# A minibinder against 4-hydroxy-4-methyl-2-oxoglutarate aldolase

The starting design is a 73-residue helical minibinder that sits on a largely loop-built surface of 4-hydroxy-4-methyl-2-oxoglutarate aldolase from Gammaproteobacteria. All structures and binding outcomes here are computed, not measured.

Target sequence: MNTPDISDLYYSLPVIVDFNAYGKKDLVSGKIETVSCLNDNSKVREVLSTDGTNSILIVDGHASKEVALMGDKVAGIAKENKWEAVVINGYIRDVEHLHNIDLGIYALGTSPKKSNKENKGEISVDIQVQGVDIKPGYWAYIDQNGIIISPEELKINS

Starting binder sequence: MSEEDLIIVGEIQKEADELILKKFGIEEGSPEARRLRNKRGNEKFDKYYELKEQGLSKEEIRKKLIEYVKSKQ

Folding the sequences together gives this model.
């Protein structure tokens, strides 16, 4: 079941749009972990360095265009640790390499500029993306059509 | 929340949102319509469970939740 089908069936679930897909993997779902950060990807790397089995990281970068919050090295760490996807409410780089990583990768766009690494940001906090409230432990369903947020796992894969 | 509860709340929210879209002349599928749908947040689920805990029938819950969503209070 893709995101249009989920959206039609579960009208109560909010929809986030205008994210672009950069990774090799698409049509993904998982339990949400969160990071909130501004121009500093220290916490993004920290979280993705932990076990991400059946999980999706959603990063609220506040839509800042100032730096890329993820490149090929951080994305490689995420794949190595079995994350299903990384969603960046912000910008990324190294997109020519990201296409080959078997990971869901979604972002607003690209920037060549390197992130600050001053150990700033917050892990496992409530965030808001496009006016949609997102809590750690919620579920995300994502493809090239958009992102659907659910407070609970949907029974759509059985 | 069960899958059935998600569907029921979704049907109710859709009915209420359609009434609001018609009232204010908002085009279905527009950015404004999407923002309305997303703005509903989790409070609609809290209200649904409140009504369900009162032992109300599905029909009564639907009626009261539609009025709640329409009121925007």

The binder's helix 1 lies along target Tyr10, Tyr11 and Ser12. From helix 2, Arg37 and Asn38 hydrogen-bond to the target's backbone, while helix 3 reaches target Ser12 and Tyr138. Every mutation is in the binder, and each mutant is compared with the working design, the best so far.

## Around target Tyr10, Tyr11 and Pro14

Would you expect p.Ile7Lys to destabilise the complex? Yes, the complex is predicted to be destabilised. Ile7, on helix 1, rests against target Tyr10, whereas the mutant cannot be placed reliably. A charged side chain probably suits this aromatic surface less well than a hydrophobic one.

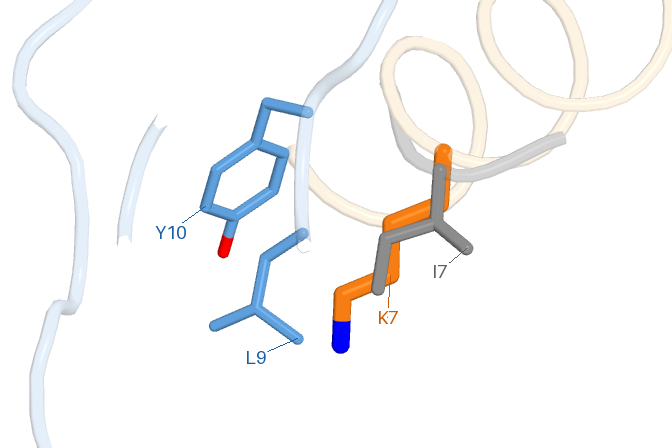
p.Ile7Lys beside target Leu9 and Tyr10, with the old side chain gray, the new one orange and target residues blue. Each close-up shows one of several predicted models, with close polar atoms joined by dashes; only those that persist from model to model count as bonds in the text.

Say whether p.Asn38Trp hurts or helps binding. It hurts, by prediction. Binder Asn38 fits against target Pro14 and Val132 and hydrogen-bonds to the Val15 backbone. The mutant's position is uncertain, but a bulky indole is unlikely to reproduce the small amide's geometry.

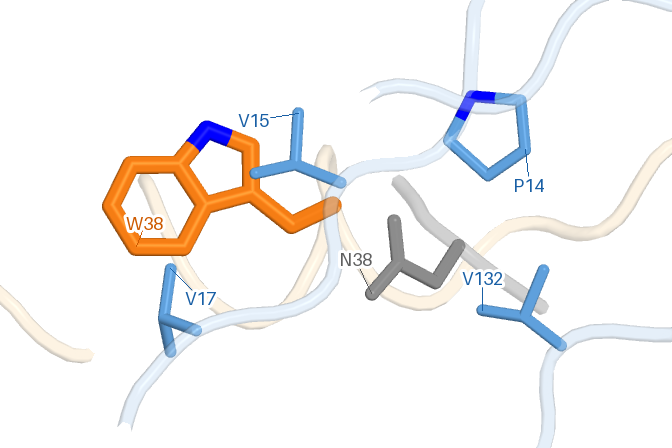
p.Asn38Trp with target Pro14, Val15, Val17 and Val132.

Compare p.Asp17Asn with the working design: which binds more tightly? The working design is predicted to. Asp17, on helix 1, hydrogen-bonds to target Tyr11, and the mutant yields no dependable contacts to compare. Asparagine is similar in size, which points tentatively to the lost charge.

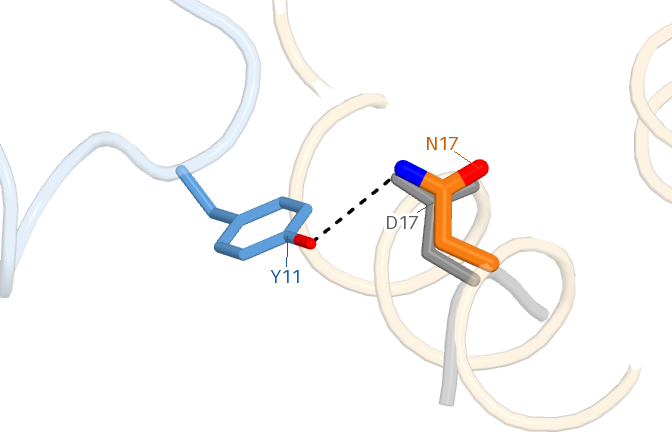
p.Asp17Asn beside target Tyr11.

Is p.Glu3Ile/p.Lys14Glu a gain, a loss or neutral for binding? A predicted loss. On helix 1, Glu3 touches and hydrogen-bonds to target Tyr10, while Lys14 lies against target Tyr11. The mutant has no trustworthy placement, and removing one charge cannot be separated from reversing the other.

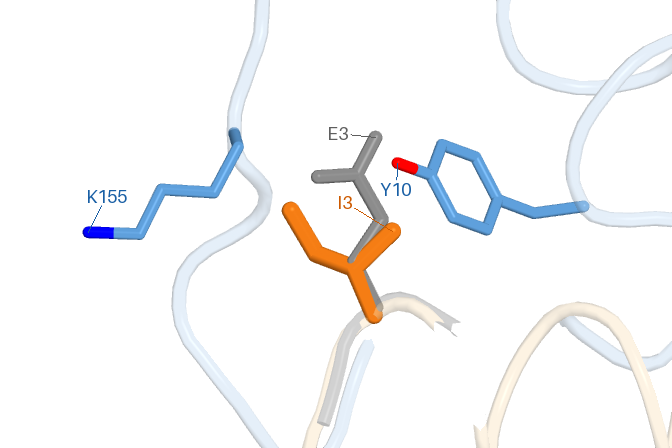
p.Glu3Ile with target Tyr10 and Lys155.

## The face formed by helices 2 and 3

Is binding impaired by p.Asn42Glu? Not at all; predicted binding is greatly enhanced, and this becomes the working design. Both side chains hydrogen-bond from helix 3 to target Tyr138, and binder Glu3 gains a bond to the backbone of target Lys155. A carboxylate may accept the tyrosine's hydrogen bond more readily, but these contacts do not fully explain so large a gain.

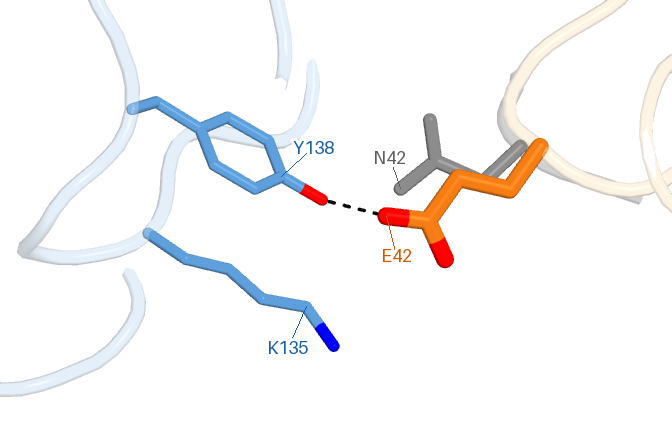
p.Asn42Glu with target Lys135 and Tyr138.

Would p.Arg37Leu make binding weaker or stronger? Far weaker, in the prediction. Binder Arg37 hydrogen-bonds to the backbone of target Ser7, Tyr11 and Leu13 and to the Ser7 side chain, while leaning on Tyr11. Leucine's side chain can make none of those bonds, which probably explains why no convincing bound arrangement emerges.

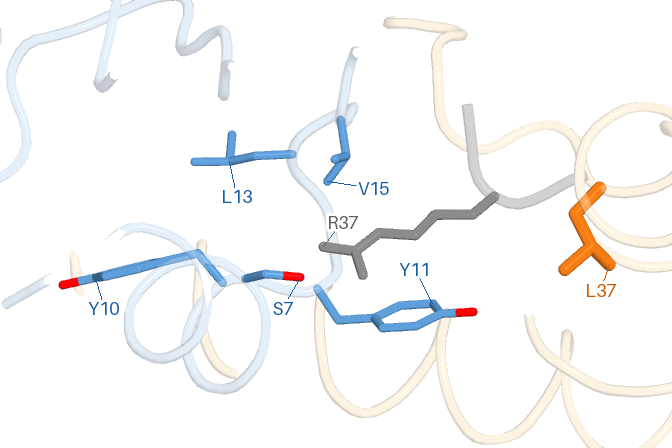
p.Arg37Leu laid onto the earlier design's pose, with target Ser7, Tyr10, Tyr11, Leu13 and Val15.

Would you expect p.Arg34Ile to destabilise the complex? No, the modelled complex is stabilised, and the mutation is kept. Both residues touch target Val17 from helix 2, but isoleucine is plausibly the better partner for a nonpolar valine. Binder Arg37 also gains a hydrogen bond to the backbone of target Tyr10, although binder Asp17 loses its bond to target Tyr11.

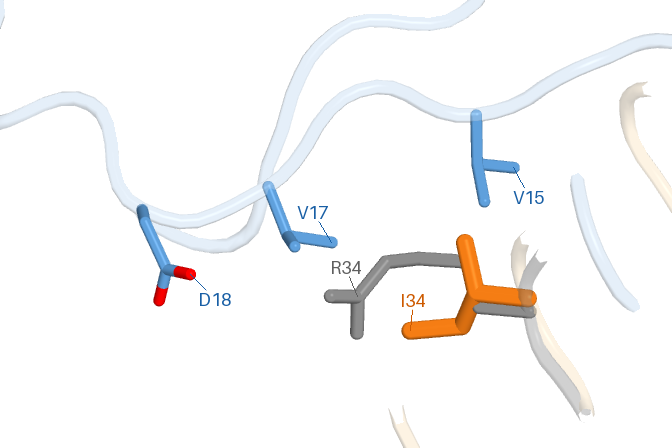
p.Arg34Ile with target Val15, Val17 and Asp18.

## Along helix 1

Does p.Gln13Phe hurt or help binding? It is predicted to hurt. Binder Gln13 lies against target Tyr11, which the phenylalanine only grazes. The rigid ring apparently cannot settle where the flexible glutamine does, and the return of binder Asp17's hydrogen bond to that tyrosine does not compensate.

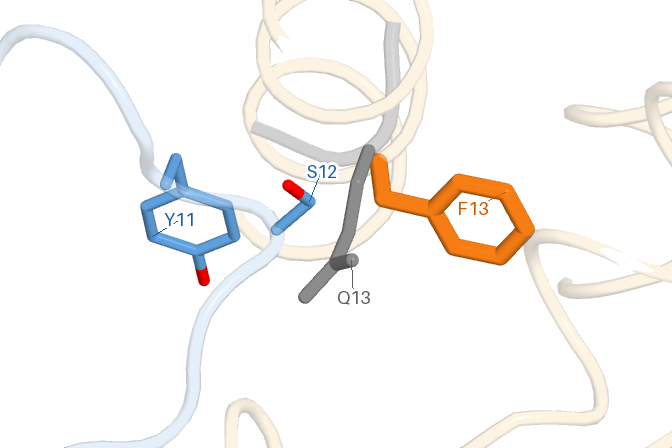
p.Gln13Phe with target Tyr11 and Ser12.

Compare p.Glu3Leu with the working design: which binds more tightly? The mutant does, by prediction, and it is carried forward. Binder Glu3 hydrogen-bonds to target Tyr10 and the Lys155 backbone, whereas leucine nestles against target Leu154 and Lys155. Nonpolar contact here seems worth more than polar bonds for which water competes. Binder Met1 and Glu42 also gain packing against target Glu152 and Tyr138 respectively, while binder Ile34 slips off target Val17.

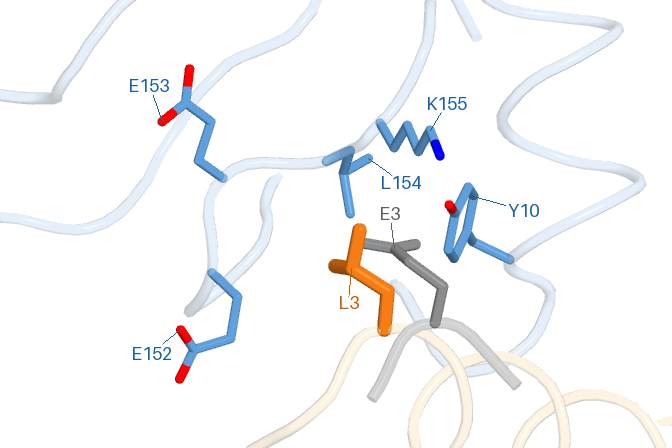
p.Glu3Leu with target Tyr10 and Glu152 through Lys155.

Label p.Ile7Lys/p.Glu18Lys as a gain, a loss or neutral. A computed loss. Binder Lys7 touches target Leu9 and Tyr10 just as isoleucine does, and binder position 18 makes no lasting contact in either form. Binder Glu42 loses its packing against target Tyr138. Charge beside a hydrophobic patch may again be costly, though p.Glu18Lys could contribute.

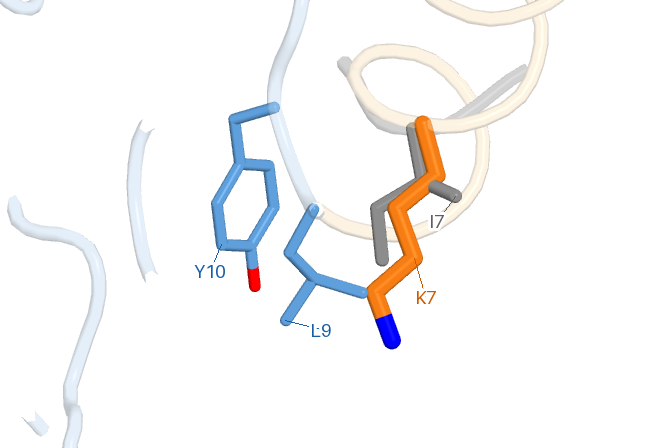
p.Ile7Lys beside target Leu9 and Tyr10.

Is binding impaired by p.Leu21Arg/p.Arg40Leu? No, modelled binding is enhanced, and both mutations join the working design. Binder Leu21 has no regular partner on the target, but the longer arginine hydrogen-bonds to target Tyr11. Position 40, in a binder loop, makes no persistent contact before or after. Binder Asp17 now bonds to and rests on target Tyr11, and binder Ile34 returns to target Val17, while binder Glu42 loses its packing against target Tyr138. Fuller engagement of Tyr11 is a plausible cause, but neither mutation can be credited alone.

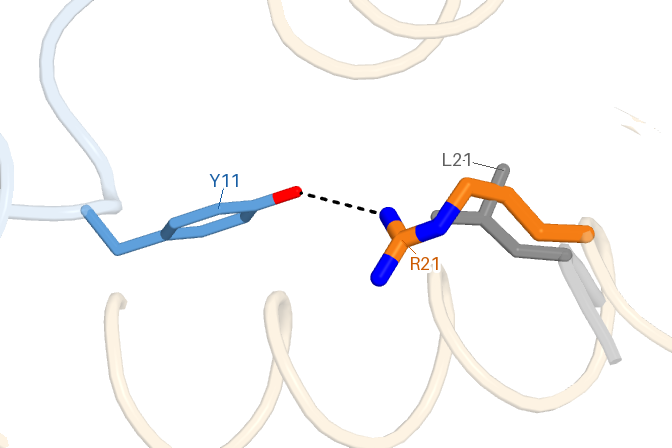
p.Leu21Arg beside target Tyr11.

Would p.Ile7Phe make binding weaker or stronger? Probably neither; the predictions are roughly equal, so binder Ile7 stays. Phenylalanine covers the same target residues, Leu9 and Tyr10. Taken with the lysine mutants, this suggests that hydrophobic character matters more here than exact shape.

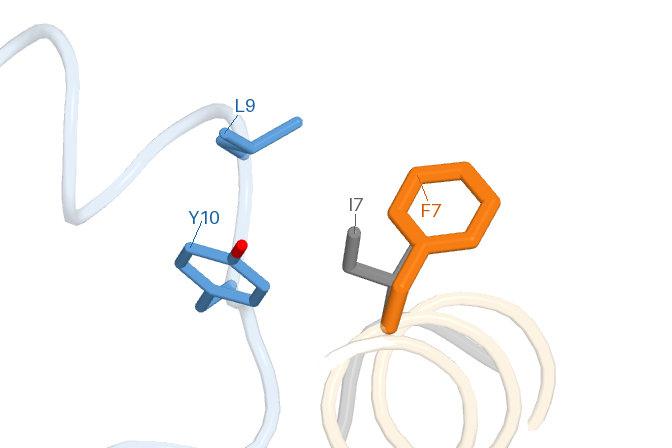
p.Ile7Phe beside target Leu9 and Tyr10.

## Around target Ser12, Pro14 and Tyr138

Would you expect p.Val9Ser to destabilise the complex? Yes, it is predicted to be greatly destabilised. Val9, on helix 1, sits against target Ser12, which the smaller serine scarcely reaches. Binder Met1 also loses contact with target Glu152. Valine's branched shape seems to supply a close fit that a hydroxyl cannot replace.

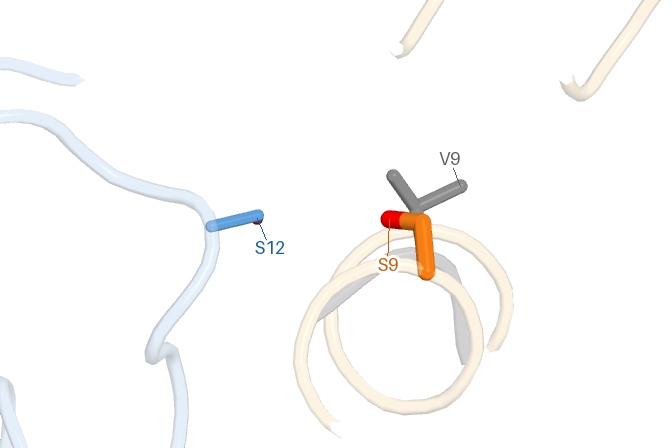
p.Val9Ser beside target Ser12.

Say whether p.Glu42Ser hurts or helps binding. Neither, as computed, and binder Glu42 is retained. Serine gives up the hydrogen bond to target Tyr138 and finds no stable substitute. Both that bond and the negative charge therefore look dispensable in this working design, leaving the earlier gain from p.Asn42Glu without a simple explanation.

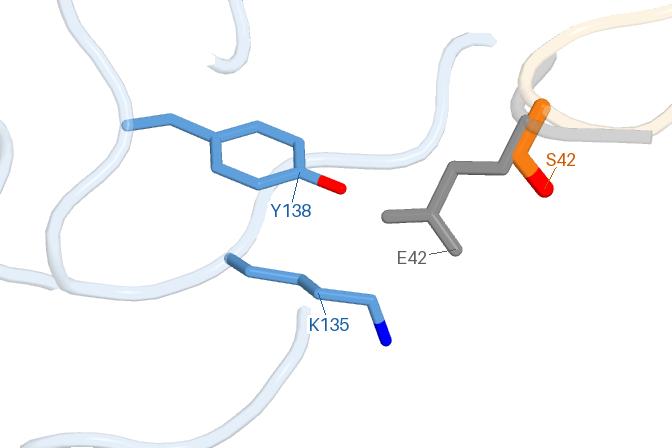
p.Glu42Ser with target Lys135 and Tyr138.

Compare p.Leu6Met with the working design: which binds more tightly? Neither; they look equivalent in the prediction, so Leu6 stays on helix 1. Both residues touch target Tyr10 and hydrogen-bond through their backbone to target Ser12. Methionine also reaches target Leu13 and Glu152, but binder Met1 loses its own contact with Glu152, so the changes may cancel.

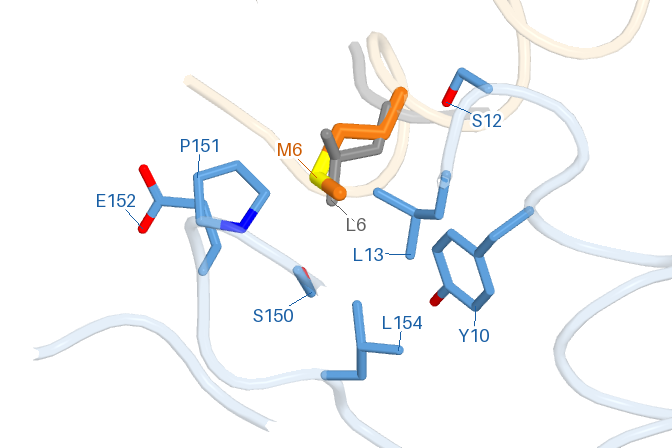
p.Leu6Met among target residues including Tyr10, Ser12, Leu13 and Glu152.

Is p.Ile7Lys/p.Asn38Gln a gain, a loss or neutral? A large predicted loss. Binder Lys7 still touches target Leu9 and Tyr10. Binder Gln38 keeps target Pro14 and the Val15 backbone bond but loses Val132. Nearby, binder Arg37 loses its bonds to the backbone of target Tyr10 and Leu13, binder Ile34 leaves target Val17, and binder Glu42 comes close to the like-charged target Asp133. A new contact between binder Met1 and target Pro151 does not offset this. The longer amide may displace helix 2, but p.Ile7Lys is unfavorable alone and may share the blame.

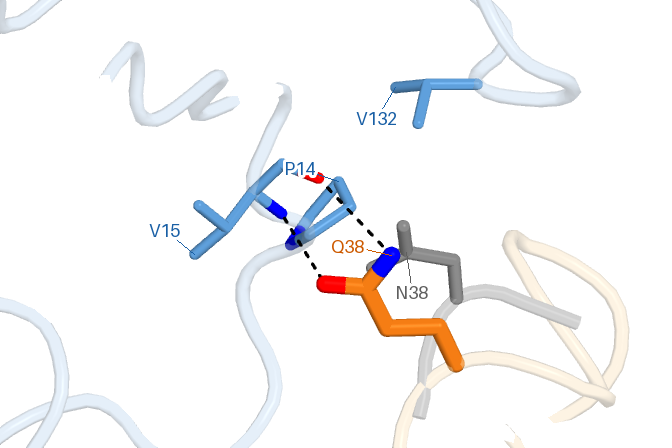
p.Asn38Gln with target Pro14, Val15 and Val132.

Is binding impaired by p.Val9Gln? Yes, predicted binding is severely impaired. Glutamine replaces valine's packing against target Ser12 with a hydrogen bond, while binder Leu6 loses its backbone bond to that serine. Binder Met1 also leaves target Glu152, and binder Arg37 loses its bond to the backbone of target Tyr10. With serine and glutamine both faring badly, this position appears to need a compact nonpolar side chain.

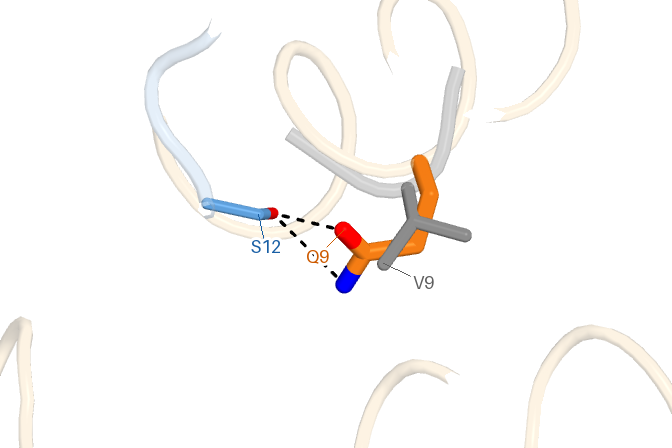
p.Val9Gln beside target Ser12.

## The whole interface

The best design carries p.Glu3Leu/p.Leu21Arg/p.Arg34Ile/p.Arg40Leu/p.Asn42Glu. It is predicted to bind far better than the starting design, and its interface is modelled with confidence.

Final binder sequence: MSLEDLIIVGEIQKEADELIRKKFGIEEGSPEAIRLRNKLGEEKFDKYYELKEQGLSKEEIRKKLIEYVKSKQ

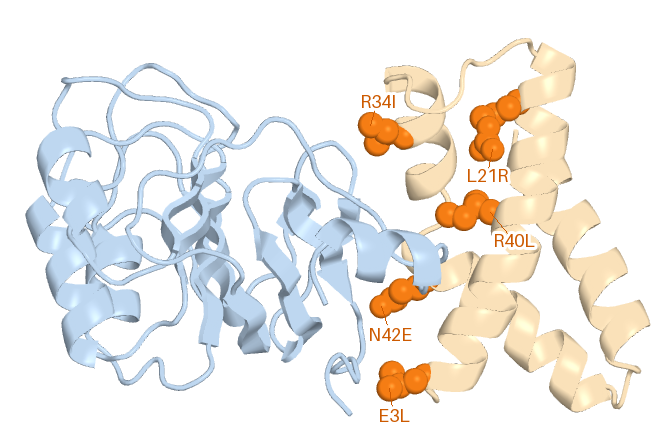
The final complex, with the target pale blue, the binder pale orange and side chains that differ from the start as orange spheres.

The predictions favor a binder that grips the target from Ser7 to Val17, with polar groups matched to its backbone. Binder Arg37 and Asn38 supply those groups, while binder Gln13, Asp17 and Arg21 surround target Tyr11, although Arg21 is tested only alongside Leu40.

Around this core, they favor nonpolar binder side chains: valine at 9 against target Ser12, leucine at 3 by the target's C-terminal end, isoleucine at 34, leucine or methionine at 6, and isoleucine or phenylalanine at 7. Glutamate is preferred to asparagine at binder position 42, though serine does about as well in the final design.

They disfavor lysine at binder position 7, polar residues at 9, phenylalanine at 13, asparagine at 17, leucine at 37 and probably anything larger than asparagine at 38. An added hydrogen bond or contact brings no assured predicted gain, especially when it costs neighboring residues theirs.